# A helical minibinder against a BLUF domain-containing protein

How does a small protein cover a nonpolar patch that is surrounded by charge? This site, on a BLUF domain-containing protein from Rhodospirillales, is a mostly helical surface where alanines, phenylalanines and methionines lie among several arginines, a lysine, a histidine and a few glutamates. Burying the nonpolar groups is favorable, but pulling water away from their charged neighbors has a cost.

The target sequence is: MFTFDTTSDPFLRMSLTGTVTEDDERSYLEALKQLSERQSPFGLISIIDIESGEVTHETRRAQNMWFKENRAHLAEVCFGLVRVRPKIDPEESDEAFIRAMPFPTRRVAREEDVLPILRDWLELYDNKRGQA

The starting design, a 94-residue minibinder, is: SSEEEERERMRRFLREYARKILRLIYDDEEELERVMAEIERLIDNRPFNNEEEGDLLFELMALYDEVVEMREKGASKEEIEAVVRRFLREMFGQ

Computed backbone of the complex, before any changes:
């Protein structure tokens, strides 16, 4: 199941949990397109906790090309990304993905750890804009 | 300097990701290392630009997923090598 929750704007929440279907992957890519079109600042919460199915390699490829194509825009409007990964493989490194991002990025195991991080990044973002 | 450290770190990620792709293609370590040496030369001779190298990293990540998908669909080594060789020509002007 894919959900895109904007009720806590500017903290936008995407989740991919339980059973993942082709329609969930299409909805995810559509949500990325909406972020491309957004002109106001936002922080992003990305939750992945899959029980069955998988994110296809085609969708992962599309996601990475989207980050490349939208780098300049995201650098301007995204104040940070927190990735929630409850099933963290300790041998799996996220360092390259984090380093490629044009904004602060961090991985956490628990969703309750997200908001303090995003609030700190929003404050830094607002201070930088206020000084301009 | 921290800019020099950033450049070295980014180039390490590019090399590590390229090697990850090559391990999907080559079982022979000697062949893998010969191809990897060519790729390392191309990466190291590139003018440093943090945004362009970040974009190249995203493209390598996308290429990795393309190669995995090709393997899952039964593509031959020769077919996969052709895709990777085309990528190298487009990205590095080869």
């Amino acid at each position: 199941m894919f959900t895109f929750d904007t009720t806590s704007d500017p903290f936008l929440r995407m989740s991919l949990t339980g059973t993942v279907t082709e329609d969930d992957e299409r909805s995810y890519l559509e949500a990325l397109k909406q972020l491309s079109e957004r002109q106001s600042p936002f922080g992003l919460i990305s939750i992945i906790d899959i029980e069955s199915g998988e994110v296809t390699h085609e969708t992962r490829r599309a996601q990475n090309m989207w980050f490349k194509e939208n780098r300049a825009h995201l650098a301007e409007v995204c104040f940070g990304l927190v990735r929630v990964r409850p099933k963290i493989d300790p041998e799996e490194s996220d360092e390259a993905f984090i380093r490629a991002m044009p904004f602060p990025t961090r991985r956490v195991a628990r969703e309750e750890d997200v908001l303090p991080i995003l609030r700190d990044w929003l404050e830094l973002y607002d201070n930088k804009r206020g000084q301009a | 300097s921290s800019e020099e450290e950033e450049r070295e770190r980014m180039r390490r990620f590019l090399r590590e990701y390229a090697r990850k792709i090559l391990r999907l293609i080559y079982d022979d370590e000697e062949e893998l290392e010969r191809v990897m040496a060519e790729i390392e030369r191309l990466i190291d001779n590139r003018p440093f630009n943090n945004e362009e190298e970040g974009d190249l990293l995203f493209e390598l990540m996308a290429l990795y997923d393309e190669v995995v998908e090709m393997r899952e669909k039964g593509a031959s080594k020769e077919e996969i090598e052709a895709v990777v060789r085309r990528f190298l020509r487009e990205m590095f002007g080869q």

All structures and binding outcomes here are computational predictions, and none comes from an experiment.

The binder lays helix 3 across the site, from target Arg71 at one end to target His57 at the other, while helix 1 covers target Glu95, Ala96 and Arg99. Each trial makes one or more replacements in the template, meaning the best design so far, and is judged against it.

## Along helix 3

Trial 1 makes L57I/E66R/E72L, all in helix 3. Binder Leu57 rests on target Ala100, while binder Glu66 and Glu72 graze target Arg61 and His57, respectively. The variant's predicted engagement with the target fades. The isoleucine reaches target Ala96 and Arg99 as well as Ala100, but the new arginine sits near target Arg61, and binder Met10 and Met61 lose some packing. Repulsion between the arginines is a plausible cause, though it is not tested alone.

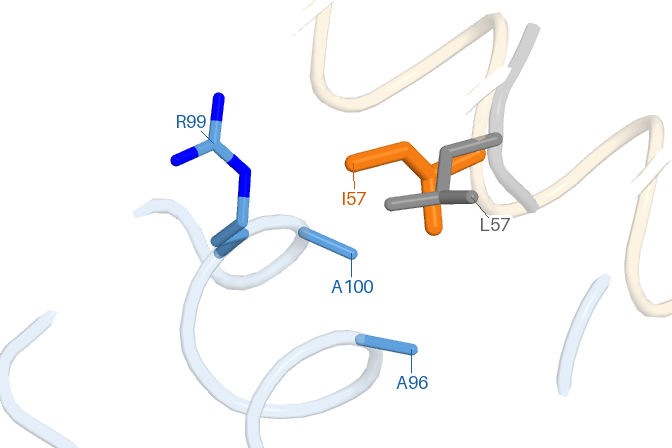
The L57I replacement beside target Ala96, Arg99 and Ala100, with the old side chain gray, the new one orange and the target's residues blue. Throughout, dashed lines are the polar contacts of just the one model drawn; the text goes by what most predictions agree on, which may be fewer bonds.

Trial 2 makes F58L/E59H/M61F in the middle of the helix. Binder Phe58 lies against target Asn64, Phe67, Lys68, Ala100 and Met101; binder Glu59 pairs with target Lys68; and binder Met61 touches target Asn64, Ala96 and Phe97. Our model suggests that the combination enhances recognition of the target, and it becomes the template.

On the binder, Leu58 keeps every partner but target Asn64, Phe61 adds target Ala100, and His59 still leans on target Lys68. Binder Asp55 switches its salt bridge from target Arg71 to that lysine, and binder Arg9 pairs with target Glu95. Moving the aromatic ring one turn along the helix may fit the nonpolar patch better, but no single replacement can take the credit.

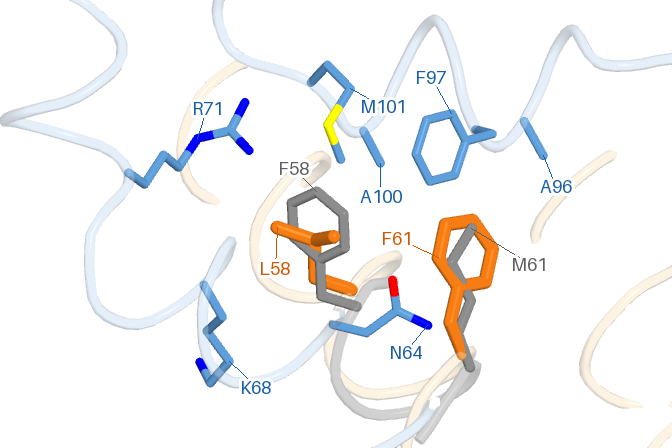
F58L and M61F among target Asn64, Lys68, Arg71, Ala96, Phe97, Ala100 and Met101.

Trial 3 makes E53A, removing a helix 3 glutamate that has no lasting contact with the target. The prediction is that E53A makes the design bind better, so it joins the template. The alanine has no steady partner either, although binder Ala62 regains a contact with target Arg61 lost in trial 2. The contacts explain little here; alanine's preference for helices may steady the binding helix.

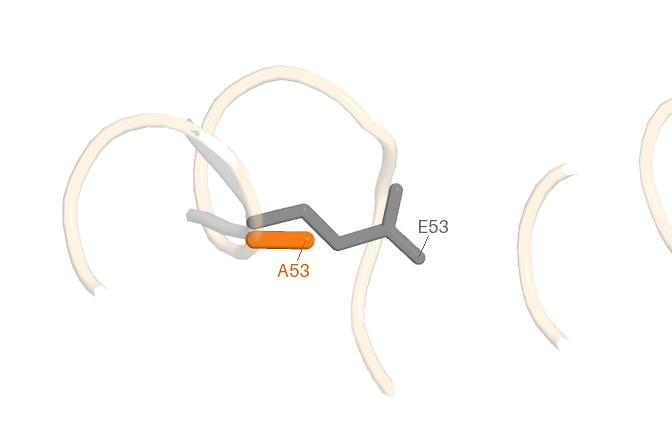
E53A, with no target residue close enough to be drawn.

## Facing target His57, Arg60 and Arg61

Trial 4 makes H59D/D65S/M91E. Binder His59 touches target Lys68, and binder Met91, in helix 4, has no steady partner. Binder Asp65 lies against target His57, Arg60 and Arg61, hydrogen-bonding to the histidine and forming a salt bridge with Arg60. Should the binder carry these replacements, its affinity is expected to fall. The new aspartate pairs with target Lys68, but the serine loses both the hydrogen bond and the salt bridge, which probably outweighs that gain.

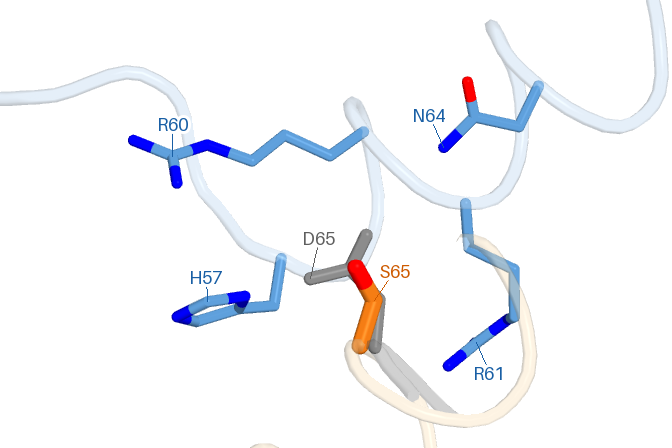
D65S beside target His57, Arg60, Arg61 and Asn64.

Trial 5 makes D65S alone, taking the same carboxylate away from target His57 and Arg60. The variant's modelled engagement fades sharply. The serine touches only target Arg61, and farther along the helix binder Asp55 leaves target Lys68 and binder Leu58 leaves target Met101. A short, neutral hydroxyl apparently cannot stand in for the acid in this basic cluster, and the effect seems to spread along the helix.

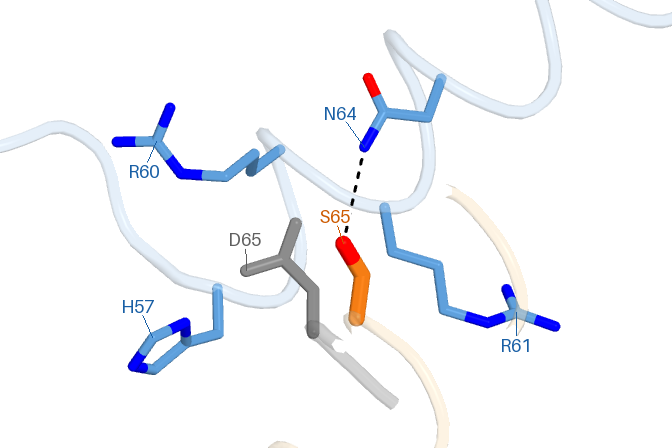
D65S with target His57, Arg60, Arg61 and Asn64 around it.

Trial 6 makes E33S/D65S/E66L. Besides the aspartate facing target His57 and Arg60, this replaces binder Glu66, which now rests on target Arg61, and binder Glu33, a helix 2 residue without steady target contact. The computed verdict is much worse binding. Binder Ser65 and Leu66 both touch target Arg61, but the polar links to target His57 and Arg60 are gone. Given trial 5, losing the aspartate could account for the result.

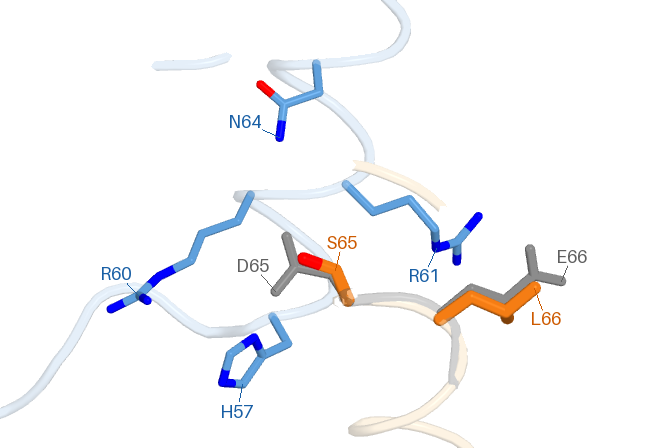
D65S and E66L facing target His57, Arg60, Arg61 and Asn64.

Trial 7 makes only E66L, at the glutamate lying against target Arg61. With this replacement, predicted affinity falls. The leucine keeps that contact, but binder Ala62 slips off the same arginine and binder Asp65 loses its salt bridge to target Arg60. Nonpolar contact alone seems a poor substitute for negative charge here, consistent with the suspected repulsion in trial 1.

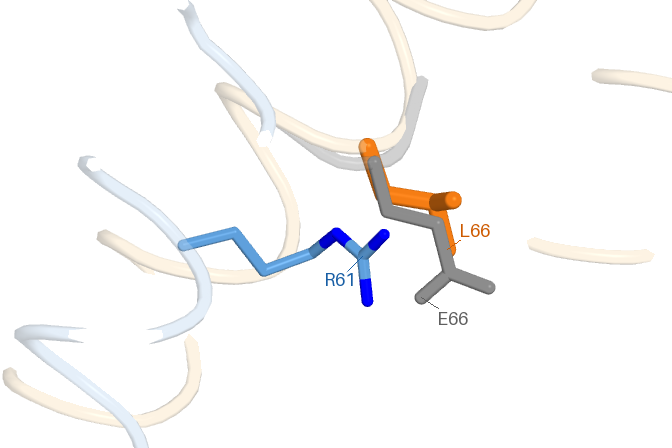
E66L next to target Arg61.

Trial 8 makes G54D/H59D/D65A. Binder Gly54, early in helix 3, skims target Arg71, Arg99 and Ala100; binder His59 touches target Lys68; and binder Asp65 holds target His57 and Arg60. Our model suggests that this set severely hinders recognition. The binder cannot be placed reliably on the target, so there are no new contacts to interpret. Losing the acid at position 65 is one suspect, and crowding where the glycine was is another.

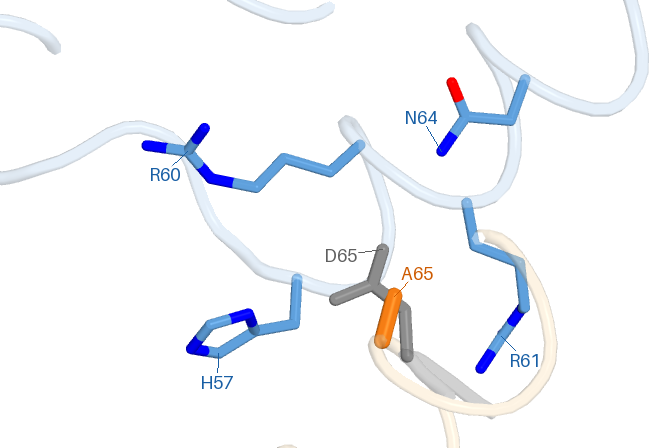
D65A shown with target His57, Arg60, Arg61 and Asn64.

## The nonpolar patch and its charged rim

Trial 9 makes L58M, where the binder's leucine sits among target Phe67, Lys68, Ala100 and Met101. The variant's engagement is predicted to fade steeply. The methionine picks up target Asn64 but releases Lys68, which also loses its salt bridge to binder Asp55. Both side chains are nonpolar, so shape is the likelier issue: a compact, branched leucine may seat better and help hold the lysine near its partner.

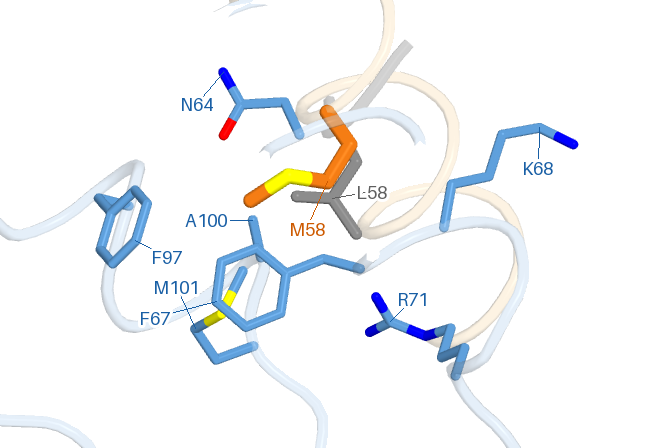
L58M among target Asn64, Phe67, Lys68, Arg71, Phe97, Ala100 and Met101.

Trial 10 makes E6Q/R9Q/A62T. In helix 1, binder Glu6 pairs with target Arg99, and binder Arg9 with target Glu95; in helix 3, binder Ala62 fits against target Arg61 and Met65. The calculation marks this design as binding far worse. Both salt bridges vanish, though binder Gln9 hydrogen-bonds to target Arg99, and the threonine adds a contact with target Asn64. Lost charge pairing may be responsible, as may a β-branched residue in a close-fitting helical position.

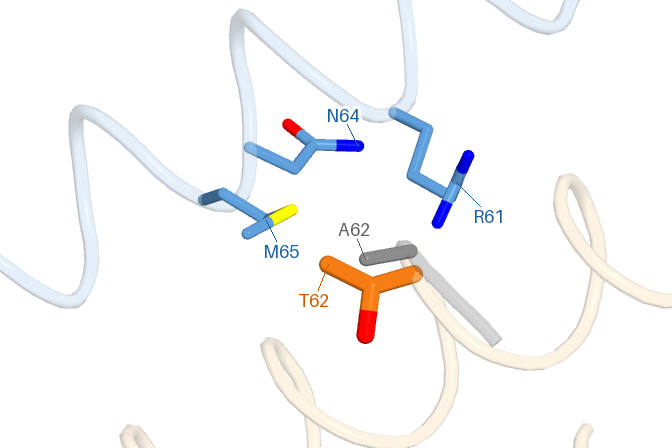
A62T against target Arg61, Asn64 and Met65.

Trial 11 makes E38L/E40L/E51D/M91E. Binder Glu51, near the start of helix 3, only brushes target Arg71, while binder Glu38 and Glu40 in helix 2 and Met91 in helix 4 have no steady partners. Should the binder carry all four, its computed affinity rises, and this variant becomes the template.

Binder Asp51 now lies against target Arg71 with a salt bridge and a backbone hydrogen bond, and binder Glu91 pairs with target Lys68. The leucines make no lasting target contact. Better pairing with the basic rim is the likely gain, although no replacement is isolated and M91E forms no such bridge in trial 4.

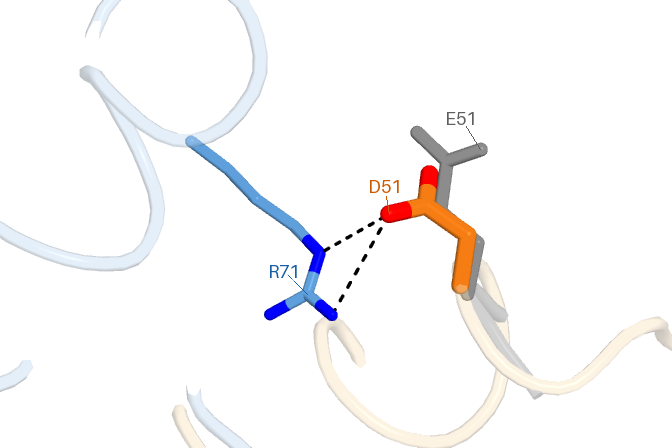
E51D beside target Arg71.

Trial 12 makes L57V/F61W/A62T/E72K. Binder Leu57 and Phe61 share target Ala96 and Ala100, with the ring also reaching target Asn64 and Phe97. Binder Ala62 meets target Arg61 and Met65, and binder Glu72 grazes target His57. Predicted engagement drops a long way. The valine keeps its partners, but the tryptophan loses target Asn64 and Ala100, and the threonine trades its packing for a hydrogen bond to target Asn64. The new lysine pairs with target Glu54, while binder Arg9 loses its contacts. Extra bulk at positions 61 and 62 may shift the binder on the patch.

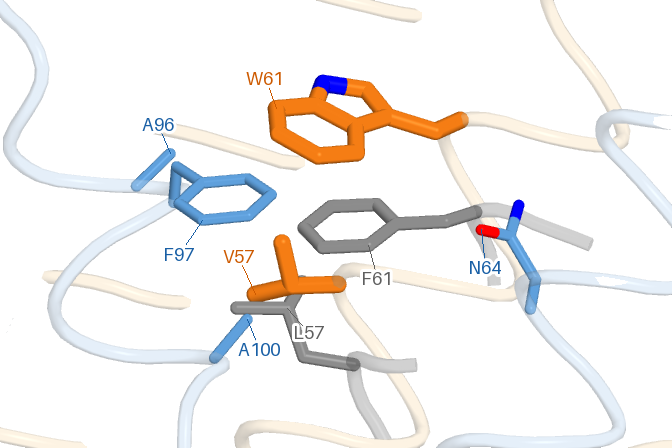
F61W and L57V over target Asn64, Ala96, Phe97 and Ala100.

Trial 13 makes N50D/D55N/D65P/E91I. Binder Asn50 just reaches target Arg71, binder Asp55 and Glu91 both pair with target Lys68, and binder Asp65 hydrogen-bonds to target His57. The prediction for this design is much poorer binding. The new aspartate pairs with target Arg99, but both bridges to the lysine and the hydrogen bond to the histidine disappear. The proline keeps the old packing partners, yet it lacks an amide hydrogen and may also strain helix 3.

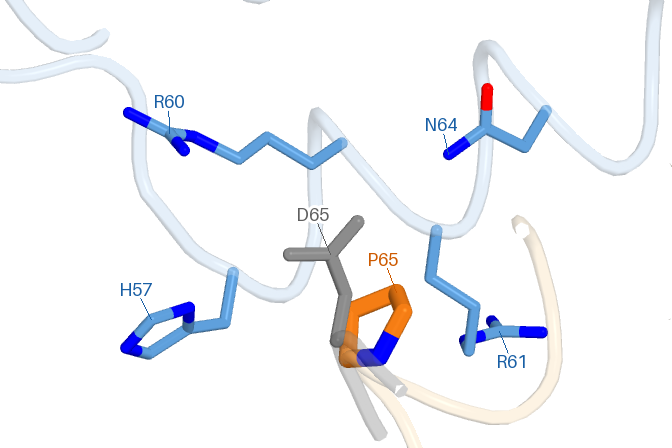
D65P near target His57, Arg60, Arg61 and Asn64.

Trial 14 makes E16K, reversing a charge in helix 1 at a residue with no regular target partner. With this replacement, affinity is expected to hold about steady, and the template is unchanged. The lysine finds no partner either, which probably explains why its charge matters so little.

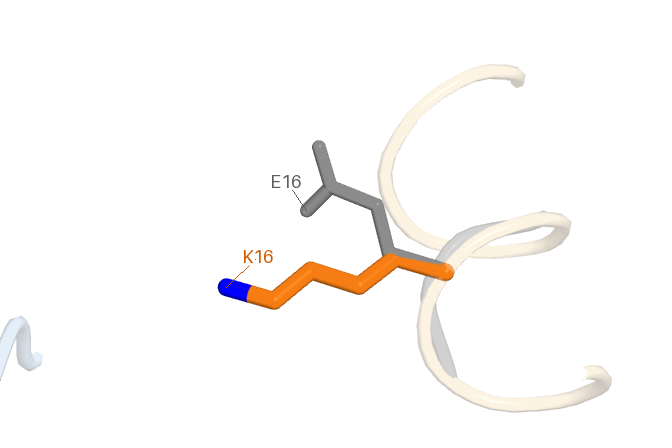
E16K, with no target residue near enough to appear.

## Helix 1 and the later turns of helix 3

Trial 15 makes E6T/A62S/D65S. Binder Glu6 pairs with target Arg99, binder Ala62 touches target Arg61 and Met65, and binder Asp65 hydrogen-bonds to target His57 while lying against Arg60 and Arg61. Our model suggests that the set greatly hinders recognition. The threonine lets go of target Arg99, binder Ser62 keeps only target Met65, and binder Ser65 loses the hydrogen bond and target Arg60. New salt bridges form elsewhere, but they apparently cannot make up for loosening both helices.

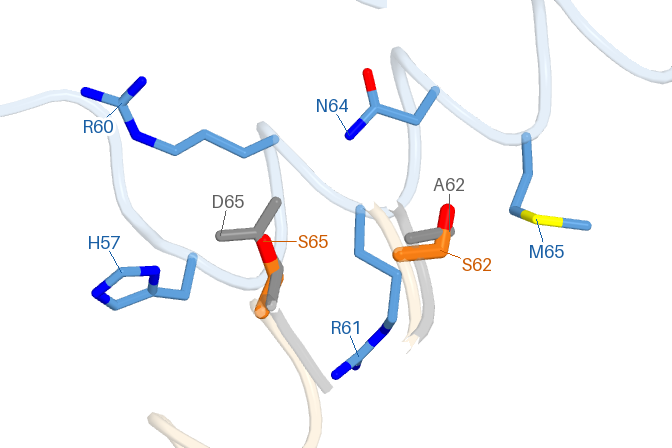
D65S and A62S beside target His57, Arg60, Arg61, Asn64 and Met65.

Trial 16 makes A62S/D65S/E66L, replacing three binder residues that all touch target Arg61, with Glu66 now forming a salt bridge to it. The variant's modelled engagement fades. All three new residues hydrogen-bond to target His57, those at 62 and 66 by way of backbone atoms. However, the bridge to target Arg61 is lost, as are those from binder Arg9 to target Glu95 and from binder Asp51 to target Arg71. The binder seems to settle differently, gaining local hydrogen bonds at the expense of charge pairs.

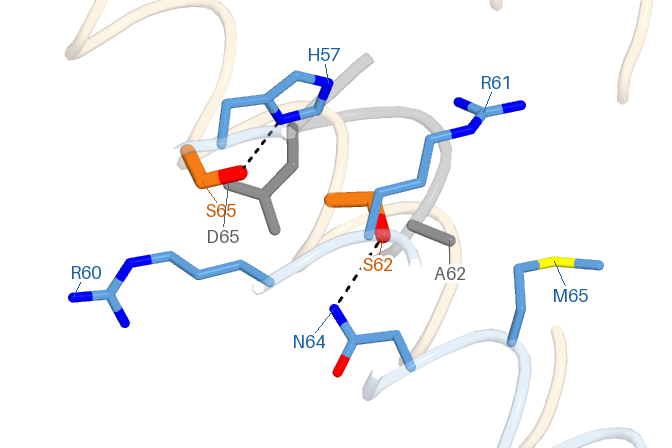
D65S and A62S opposite target His57, Arg60, Arg61, Asn64 and Met65.

Trial 17 makes E33S/A37L/A62S. The two helix 2 residues have no sustained target contact, whereas binder Ala62 sits against target Arg61 and Met65. These replacements are computed to make the design bind worse. Binder Ser62 retains only the methionine, binder Phe61 loses target Ala100, and binder Asp55 swings its salt bridge from target Lys68 to Arg71. A hydroxyl may be unwelcome at position 62, though indirect effects from helix 2 cannot be excluded.

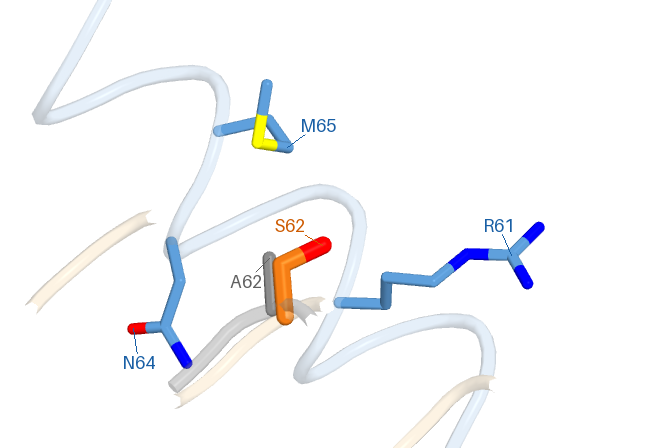
A62S against target Arg61, Asn64 and Met65.

Trial 18 makes E6T/D65S/E66L, removing the binder acids that engage target Arg99, His57 and Arg61, respectively. Should the binder carry this set, its predicted affinity falls heavily. The threonine has no steady contact, and the serine and leucine still touch the target but without the hydrogen bond or salt bridge. As in trials 5 and 7, covering these target residues appears to be worth less than complementing their chemistry.

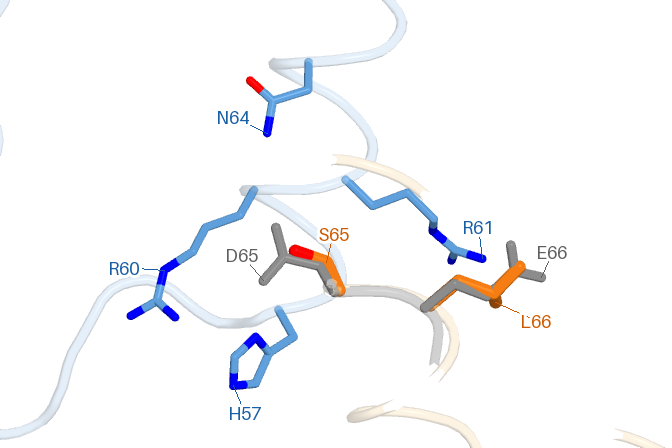
D65S and E66L alongside target His57, Arg60, Arg61 and Asn64.

Trial 19 makes R9K/E66H/E69D/E72H. Binder Arg9 pairs with target Glu95 and lies on Arg99, binder Glu66 pairs with target Arg61, binder Glu69 sits against target Glu58, and binder Glu72 skims target His57. Our model suggests a large loss of recognition. The lysine stays by target Arg99 but misses Glu95, and binder His66 moves to target His57. Binder Asp69 lies near another acid, target Glu54, and binder His72 has no stable partner. The lost salt bridges probably contribute, with the lysine keeping a like-charged neighbor while giving up the favorable one.

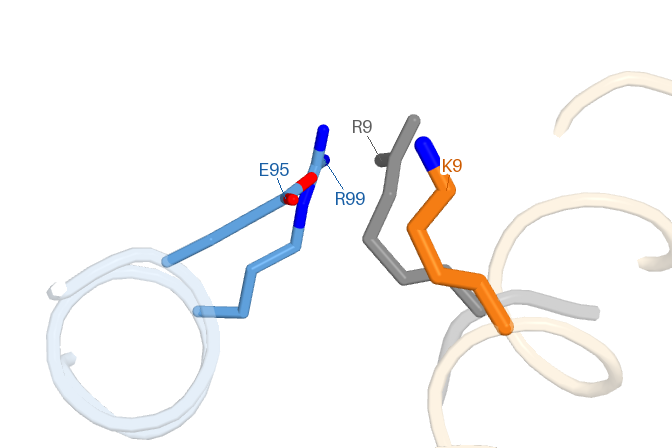
R9K beside target Glu95 and Arg99.

## The whole interface

The best design is the template from trial 11, carrying E38L/E40L/E51D/E53A/F58L/E59H/M61F/M91E. It is predicted to bind far better than the starting design, and its interface is modelled with confidence.

Its sequence is: SSEEEERERMRRFLREYARKILRLIYDDEEELERVMALILRLIDNRPFNNDEAGDLLLHLFALYDEVVEMREKGASKEEIEAVVRRFLREEFGQ

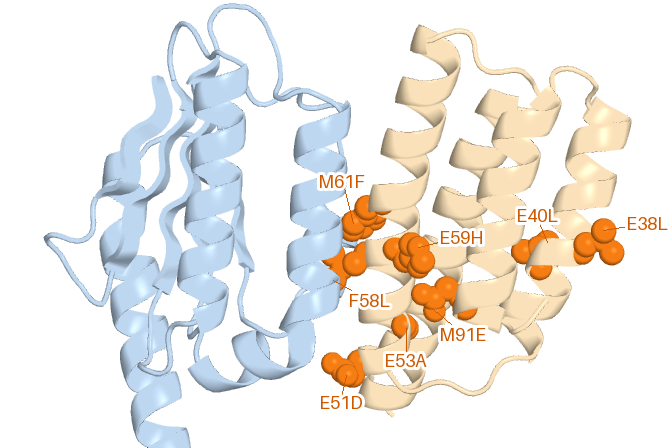
The final complex, with the target pale blue, the binder pale orange and the side chains that differ from the start shown as orange spheres.

The predictions favor a closely fitted nonpolar center on helix 3. Binder Leu57, Leu58 and Phe61 cover target Phe67, Ala96, Phe97, Ala100 and Met101, and a small binder Ala62 meets target Arg61 and Met65. Methionine at 58 is costly on its own. Tryptophan at 61, β-branched residues at 57, and serine or threonine at 62 also look best avoided, though they appear only in combinations. Alanine is preferred to glutamate at binder position 53, even without steady target contact.

Around that center, the predictions favor acids facing the target's basic residues. Single replacements give the clearest support for binder Asp65, against target His57, Arg60 and Arg61, and for binder Glu66 beside target Arg61. Combined replacements support binder Asp51 at target Arg71, binder Asp55 and Glu91 at target Lys68, and binder Glu6 at target Arg99, along with binder Arg9 at target Glu95. Binder Met10, Phe13 and Val68 add packing but are never varied. Above all, the predictions favor keeping the carboxylates at binder positions 65 and 66 and avoiding trades of these acids for neutral or positive side chains, even ones that still touch the target.